The target is a cupin type-2 domain-containing protein with the sequence: MKYFYHEDEVDSWRDYTGIPEIFAEDKGRFKVLSDPDSPDLFFGIYELDPGEKHVLHHHKDAAEWYYFIEGTALVRVDDQEQQCGPGTAIYMPVNAKHSIYNNGDKTIRVFWGYNKLRTYDSFVWDDEKVAKIWERVKPKGDKLAGQE

The starting binder is an antibody Fv with the sequence: VH: DVQLQESGPSLVKPSQTLSLTCSVTGDTSKYYAWSWIRKFPGNRLEYMGYVYDDGTTYYNPSLKSRISITRDTSKNQYYLDLNSVTTEDTATYYCANHNLDYWGQGTLVTVSA VL: DIVLTQSPATLSVTPGNSVSLSCRASQSVNSFLHWYQQKSHESPRLLIKAASESVSGIPSRFSGSGSGTDFTLSINSVETEDFGMYFCQQNLTTPYTFGGGTKLEIK

Folding the sequences together gives this model.
């Protein structure tokens, strides 16, 4: 079990699914800063460039948080929407629909995490276009997103 | 950059539906949501609502359930319907991108018997 | 709803002098407060975004300051083309709201 992480120790950024057709429609990159063998927590640093969005989705079995470190973006959680910037914390309960749209002119940096390990079954896309692509291309089985 | 232009009737009778079209040109690839705003006589601005290209909407509660905002992204057109108008809905109507960086020229709609 | 109160309602100034316009929010909007200029028969024009960020194509004589609830738009050495209406706008949360405006006019 590794307890201490620094983001510079992670050599490369990953997209959420590793699937090019999804990345064409759903942007953003992350570094995992939690132990891959952790039984409960999965967290790291997320970046999203200007004009890009992480489209509407929810997680069936995990609650999620964001804490903004840098930049500003428009965040939706269910029926609420707010501009978020450094110092803002966001809580997404299990099944809460959420999205991020970087409507600013700087890359955002966000500490994110889940209170549970992700599986492909926990991804539920609420964006209709991405949901259709996902049903066609999603991996079969319980592999975690970005763990190939 | 994008350019926006409102179109529709300039005169609407009370109790009718005010219907406007926003036509967007230019590079829309970075813009995912579009807003309607109105300016009343006396310089009061009111944010009316938005529509995302995915169809998600927000409507100002002040308009109750009279407002509907829809889109046709294949035409880059966004539509405002305001039902059951009264003379108090007389205003200049603008469309804009969600951040309100780019505005149309505005269209004056007069509600009069 | 977040109420934005602008003061003064009207500001008369001789060209060449500097002015400050105030916008006060009824609750914190962090830095999500924007300034617009609207001249007669024109659409609103964004001058300052996020309280103090410059906008491409806007003269450097326009600057903004403040955070939370108290915001200021400053115009150094006012020019004759600057006369018109000025609005603040918050987009922290819906409904997005505008201030009542300040009319800048020639003294």
């Amino acid at each position: 079990m590794k307890y201490f992480y620094h983001e510079d120790e992670v050599d490369s950024w990953r997209d959420y699914t590793g699937i090019p057709e999804i990345f064409a429609e759903d942007k953003g990159r992350f570094k995992v800063l939690s132990d891959p063998d952790s039984p409960d927590l999965f967290f790291g640093i997320y970046e999203l460039d200007p004009g890009e969005k992480h489209v509407l989705h929810h997680h069936k079995d995990a609650a999620e948080w964001y804490y903004f470190i840098e930049g500003t973006a428009l965040v939706r959680v269910d029926d609420q929407e707010q501009q978020c910037g450094p110092g803002t914390a966001i809580y997404m309960p299990v099944n809460a629909k959420h999205s991020i749209y970087n409507n600013g002119d700087k890359t955002i940096r966000v500490f994110w995490g889940y209170n549970k390990l992700r599986t492909y079954d926990s991804f539920v896309w609420d964006d209709e276009k991405v949901a259709k692509i996902w049903e066609r291309v999603k991996p079969k089985g319980d592999k975690l997103a970005g763990q190939e | 950059d994008v350019q926006l232009q409102e179109s529709g009737p300039s005169l609407v009778k009370p109790s009718q539906t005010l219907s406007l079209t926003c036509s967007v040109t230019g590079d829309t690839s970075k813009y995912y949501a579009w807003s309607w705003i109105r300016k009343f006589p006396g310089n009061r601005l009111e944010y009316m609502g938005y529509v995302y290209d995915d169809g998600t909407t927000y409507y100002n509660p002040s308009l109750k359930s009279r407002i509907s905002i829809t889109r046709d992204t294949s035409k880059n057109q966004y539509y405002l319907d305001l039902n059951s108008v009264t003379t108090e809905d007389t205003a200049t109507y603008y469309c804009a991108n969600h951040n309100l960086d780019y505005w149309g020229q505005g269209t004056l709609v007069t509600v009069s018997a | 709803d977040i109420v934005l109160t602008q003061s003064p309602a009207t500001l008369s100034v001789t060209p060449g002098n500097s002015v400050s316009l105030s916008c006060r929010a009824s609750q914190s909007v962090n830095s999500f407060l924007h300034w617009y200029q609207q001249k007669s028969h024109e659409s609103p024009r964004l001058l300052i975004k996020a309280a103090s960020e410059s906008v491409s194509g806007i003269p450097s004589r326009f600057s903004g300051s403040g955070s939370g609830t108290d915001f200021t738009l400053s115009i150094n050495s006012v020019e004759t083309e600057d006369f018109g209406m000025y609005f603040c706008q918050q987009n922290l949360t819906t409904p997005y709201t505008f201030g009542g405006g300040t009319k800048l006019e020639i003294k």

The site is a patch of strands bearing K53, L74, R76, E81 to C84, T88, S99 and Y101, together with loop residues T72, G85, N103, D105 and D127. Target residues have no prefix, while H: and L: mark the binder's heavy and light chains, each numbered sequentially. All structures and binding changes described here are computational predictions, not observations. Each mutant is built on the best design so far, called the parent sequence.

## Mutant 1: H:56 and L:93

The edits are T to D at position H:56, in CDR-H2, and T to H at position L:93, in CDR-L3. The starting binder has no reliable placement on the target, so neither threonine has assignable contacts. Once these edits are made, the binder is predicted to grip more loosely than the parent sequence. Its placement remains uncertain, leaving the loss unexplained, and both edits are dropped.

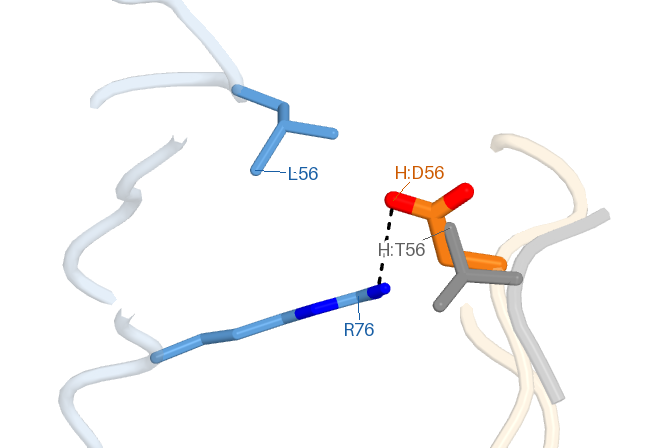
T to D at position H:56 is shown with target L56 and R76, with the old side chain gray, the new one orange and target residues blue. The close-ups each come from a single predicted structure, whose polar contacts are dashed; the text goes by what most predictions agree on, which may be fewer bonds.

## Mutant 2: L:32 and L:96

Two aromatic residues with unknown partners change: F to I at position L:32, in CDR-L1, and Y to W at position L:96, in CDR-L3. Modeling suggests that the binder loses affinity. No dependable complex emerges to show why, and the parent sequence stands.

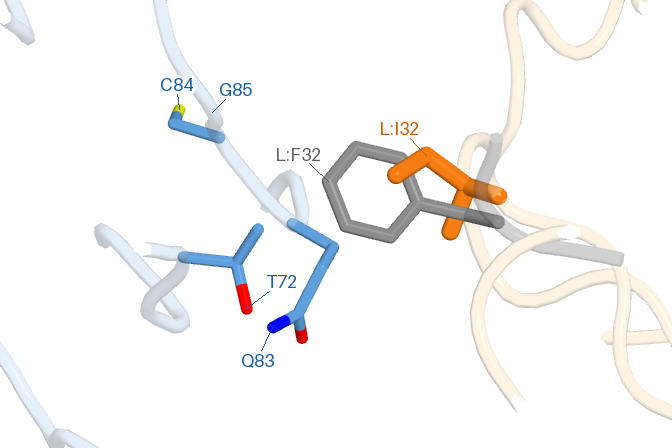
F to I at position L:32 is shown with target T72, Q83, C84 and G85.

## Mutant 3: H:31 and H:98

This mutant combines Y to S at position H:31, in CDR-H1, with H to N at position H:98, in CDR-H3, again without known contacts. In the prediction, the pair seems unfavorable to binding. The structure is too uncertain to interpret, and neither edit is kept.

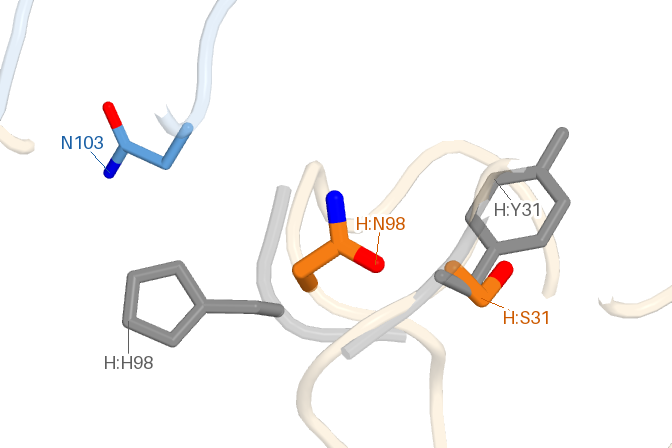
H to N at position H:98 and Y to S at position H:31 appear with target N103, the old binder superposed on the new pose.

## Mutant 4: H:52 and L:91

Next come Y to R at position H:52, in CDR-H2, and N to Y at position L:91, in CDR-L3, where the old contacts are likewise undefined. With both in place, the binder is expected to hold the target more tightly, and this mutant becomes the parent sequence.

A defined interface now appears: H:R52 forms a salt bridge with E81, and L:Y91 rests against Q83. A complementary charge and a broad ring could each help fix the binder's orientation, but this comparison cannot separate them.

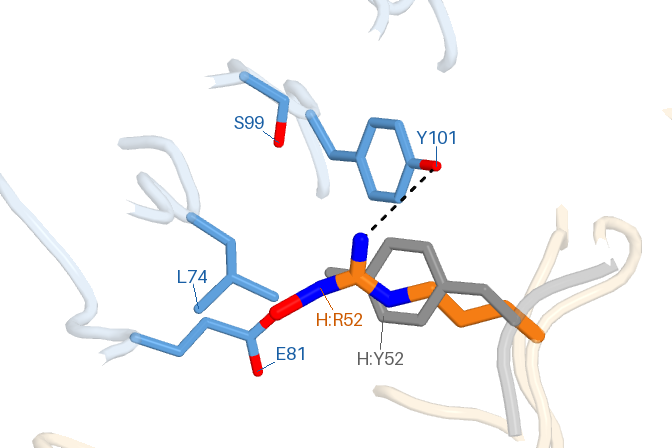
Y to R at position H:52 is shown with target L74, E81, S99 and Y101.

## Mutant 5: H:52 and L:96

R to Q at position H:52 replaces the partner of E81, while Y to F at position L:96 alters a residue that grazes L74. Modeling indicates a large loss of affinity, and the edits are discarded. The binder no longer settles into a credible orientation. Glutamine can form hydrogen bonds but not a salt bridge, a plausible cause, although the missing tyrosine hydroxyl may also matter.

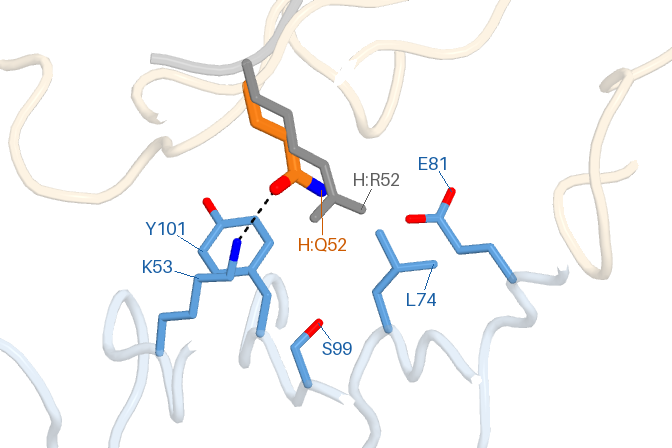
R to Q at position H:52 is shown with target K53, L74, E81, S99 and Y101.

## Mutant 6: H:30 and L:32

K to R at position H:30 changes a CDR-H1 residue with no persistent contact, and F to E at position L:32 replaces a ring lying against T72, Q83 and C84. The pair seems inconsequential for predicted binding and is not retained.

H:R30 brushes P50, G51, Y101, G104 and D105, while L:E32 packs against Q83 alone. Hydrogen bonds form from the H:Y32 backbone to Y101 and from H:H98 to N103, while those from H:N99 to N103 and from L:T93 to the E81 backbone disappear. These gains and losses may cancel.

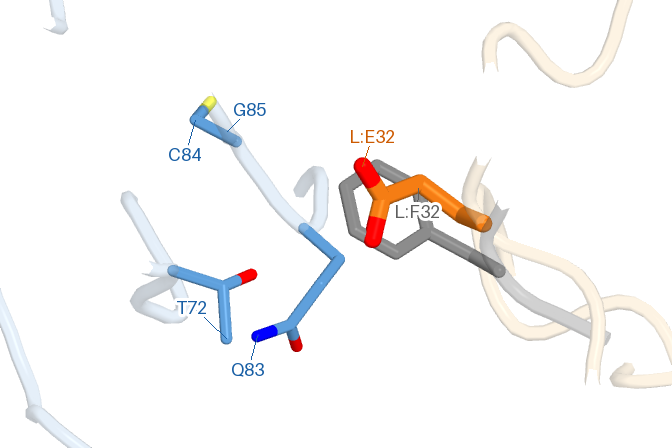
F to E at position L:32 is shown with target T72, Q83, C84 and G85.

## Mutant 7: H:50 and L:53

The edits are Y to D at position H:50, where the CDR-H2 tyrosine hydrogen-bonds to E81, and E to R at position L:53, where the CDR-L2 glutamate lies near the similarly charged D105. Once they are made, the predicted grip is about as tight as that of the parent sequence, which stays.

L:R53 forms a salt bridge with D105, but H:D50 makes no lasting contact. Elsewhere, H:Y32 gains a hydrogen bond to E81, H:D53 packs against K53, and H:N99 loses its bond to N103. Better charge pairing in one loop may offset removing the tyrosine from another.

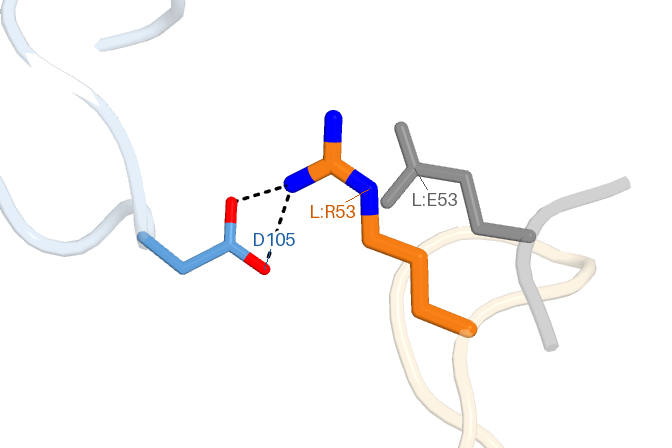
E to R at position L:53 is shown with target D105.

## Mutant 8: L:32 and L:96

F to Y at position L:32 adds a hydroxyl to the ring covering T72, Q83 and C84, and Y to L at position L:96 replaces the ring skimming L74. According to the model, affinity falls sharply, so neither edit is kept. No trustworthy arrangement of the complex remains. The added hydroxyl may fit poorly, or L:96 may need its tyrosine, since tryptophan and phenylalanine there also accompany losses.

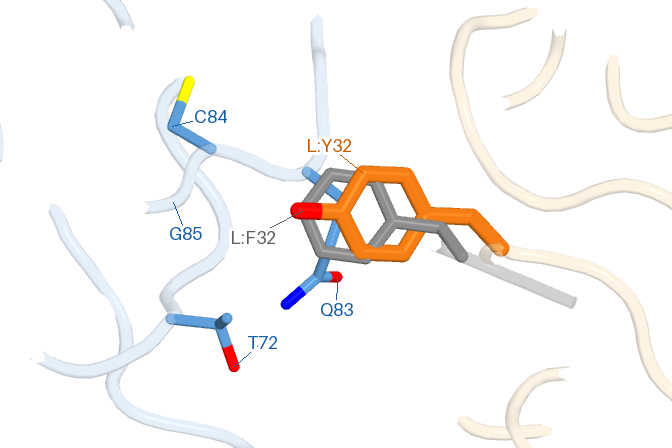
F to Y at position L:32 is shown with target T72, Q83, C84 and G85.

## Mutant 9: H:32 and H:56

Y to F at position H:32 alters a CDR-H1 ring packed against Y101, and T to S at position H:56 trims a residue in marginal contact with R76. Placed in the parent sequence, these edits seem favorable to computed binding, and both are carried forward.

H:F32 now meets L74 as well as Y101, while H:S56 still only grazes R76. Without its hydroxyl, the ring may sit more comfortably against the nonpolar leucine, though a contribution from serine cannot be excluded.

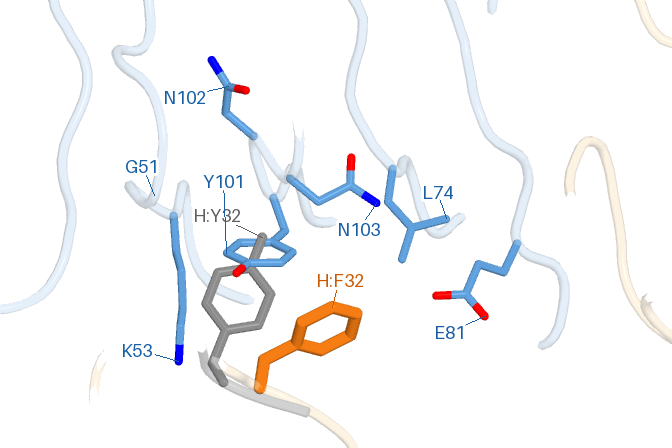
Y to F at position H:32 is shown with target residues including L74, E81, Y101 and N103.

## Mutant 10: L:91 and L:92

Adjacent CDR-L3 residues change: Y to K at position L:91 and L to W at position L:92. The tyrosine lies against Q83, while the leucine contacts Q82 and shares a backbone-to-backbone hydrogen bond with Q83. After these edits, the binder is predicted to grip far more loosely, and both are dropped.

The complex becomes too uncertain to assign contacts. A new charge, a bulky indole or both may disturb the loop's close approach to the target strand.

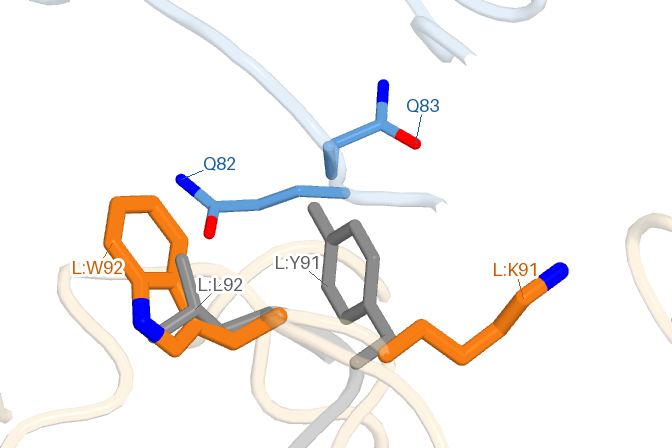
L to W at position L:92 and Y to K at position L:91 are shown with target Q82 and Q83.

## Mutant 11: L:91 and L:93

Y to N at position L:91 returns the residue packed against Q83 to its starting identity, and T to I at position L:93 replaces one that hydrogen-bonds to the E81 backbone. Modeling suggests that the binder retains its affinity, and the parent sequence is unchanged.

L:N91 scarcely reaches Q83, but L:I93 packs against Q82 and H:N99 against N103. The new packing may compensate, or the old contacts may contribute little.

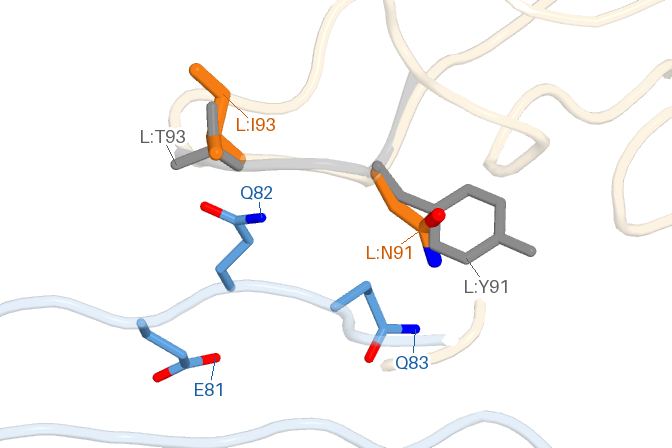
T to I at position L:93 and Y to N at position L:91 are shown with target E81, Q82 and Q83.

## Mutant 12: H:98 and L:94

H to F at position H:98 replaces a histidine lightly touching L74 and E81, and T to P at position L:94 replaces a CDR-L3 threonine that just reaches E81. The combination appears to favor binding in the model and becomes the parent sequence.

H:F98 packs against L74, and L:P94 against E81. Phenylalanine is a more hydrophobic partner for leucine, and proline may steady its loop, so either could account for the gain.

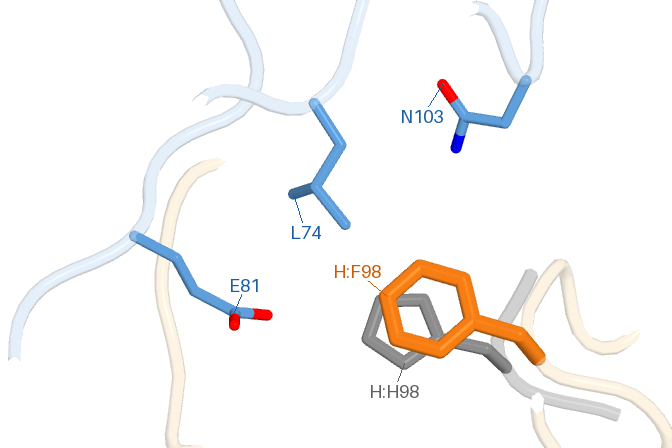
H to F at position H:98 is shown with target L74, E81 and N103.

## Mutant 13: L:30 and L:92

N to Q at position L:30 lengthens a CDR-L1 residue without a stable partner, and L to Y at position L:92 replaces the leucine contacting Q82 and the Q83 backbone. With these edits, the binder is expected to grip more tightly, and both enter the parent sequence.

L:Q30 merely brushes T88. L:Y92 preserves the packing and backbone bond while adding a hydrogen bond to Q82. Tyrosine's ring and hydroxyl suit a glutamine partner, a likely explanation, although the edit is not tested alone.

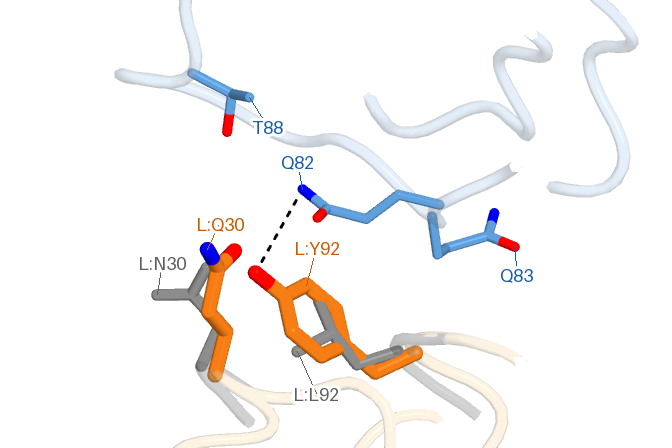
L to Y at position L:92 and N to Q at position L:30 are shown with target Q82, Q83 and T88.

## Mutant 14: L:31 and L:91

S to K at position L:31, a CDR-L1 site with no sustained contact, accompanies Y to N at position L:91, which removes the ring against Q83. Modeled affinity is about the same, and the edits are not adopted. L:K31 finds no steady partner, and L:N91 only skims Q83. Together with mutant 11, this suggests that the ring is dispensable and that the gain in mutant 4 owes more to H:R52.

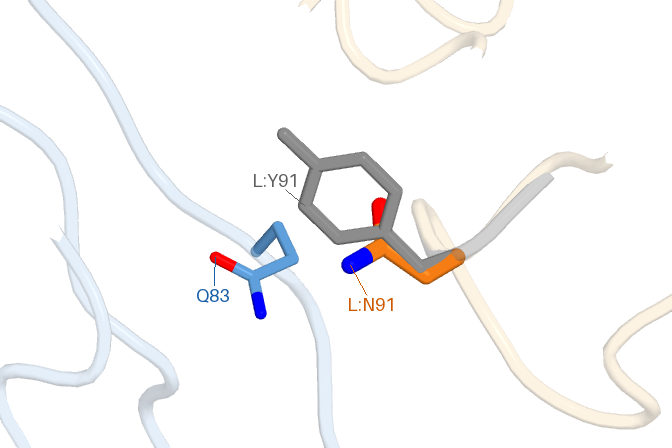
Y to N at position L:91 is shown with target Q83.

## The resulting interface

The best design is mutant 13, predicted to bind far better than the starting Fv, with the sequence: VH: DVQLQESGPSLVKPSQTLSLTCSVTGDTSKYFAWSWIRKFPGNRLEYMGYVRDDGSTYYNPSLKSRISITRDTSKNQYYLDLNSVTTEDTATYYCANFNLDYWGQGTLVTVSA VL: DIVLTQSPATLSVTPGNSVSLSCRASQSVQSFLHWYQQKSHESPRLLIKAASESVSGIPSRFSGSGSGTDFTLSINSVETEDFGMYFCQQYYTPPYTFGGGTKLEIK

It accumulates the edits of mutants 4, 9, 12 and 13, and its interface is modeled with confidence.

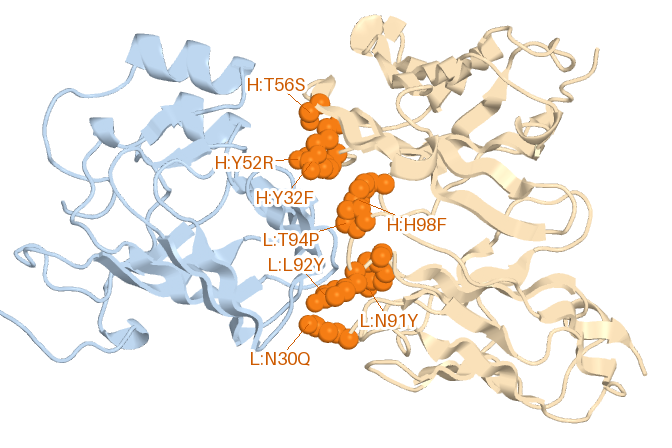
The whole final complex shows the target in pale blue, the binder in pale orange and side chains that differ from the start as orange spheres.

The predictions favor a binder organized around E81, with arginine at H:52 pairing its charge, tyrosines at H:50 and L:96 hydrogen-bonding to it, L:T93 bonding to its backbone and L:P94 packing against it. They also favor nonpolar rings at H:32 and H:98, against Y101 and L74 respectively. Tyrosine at L:92 engages Q82 and the Q83 backbone, while L:F32 covers T72, Q83 and C84. Further support comes from H:N99, hydrogen-bonded to N103, and from salt bridges joining H:D53 to K53 and framework residue L:K49 to D105.

Position L:91 accepts tyrosine or asparagine. Like charges remain close between L:E53 and D105, H:D54 and D127, and H:R52 and R76, and the mutant that relieves the first shows no net predicted gain. Because every edit comes paired, the cautions apply to combinations. The predictions most strongly disfavor replacing L:Y96 while either removing the charge at H:52 or placing tyrosine at L:32, and putting lysine at L:91 beside tryptophan at L:92.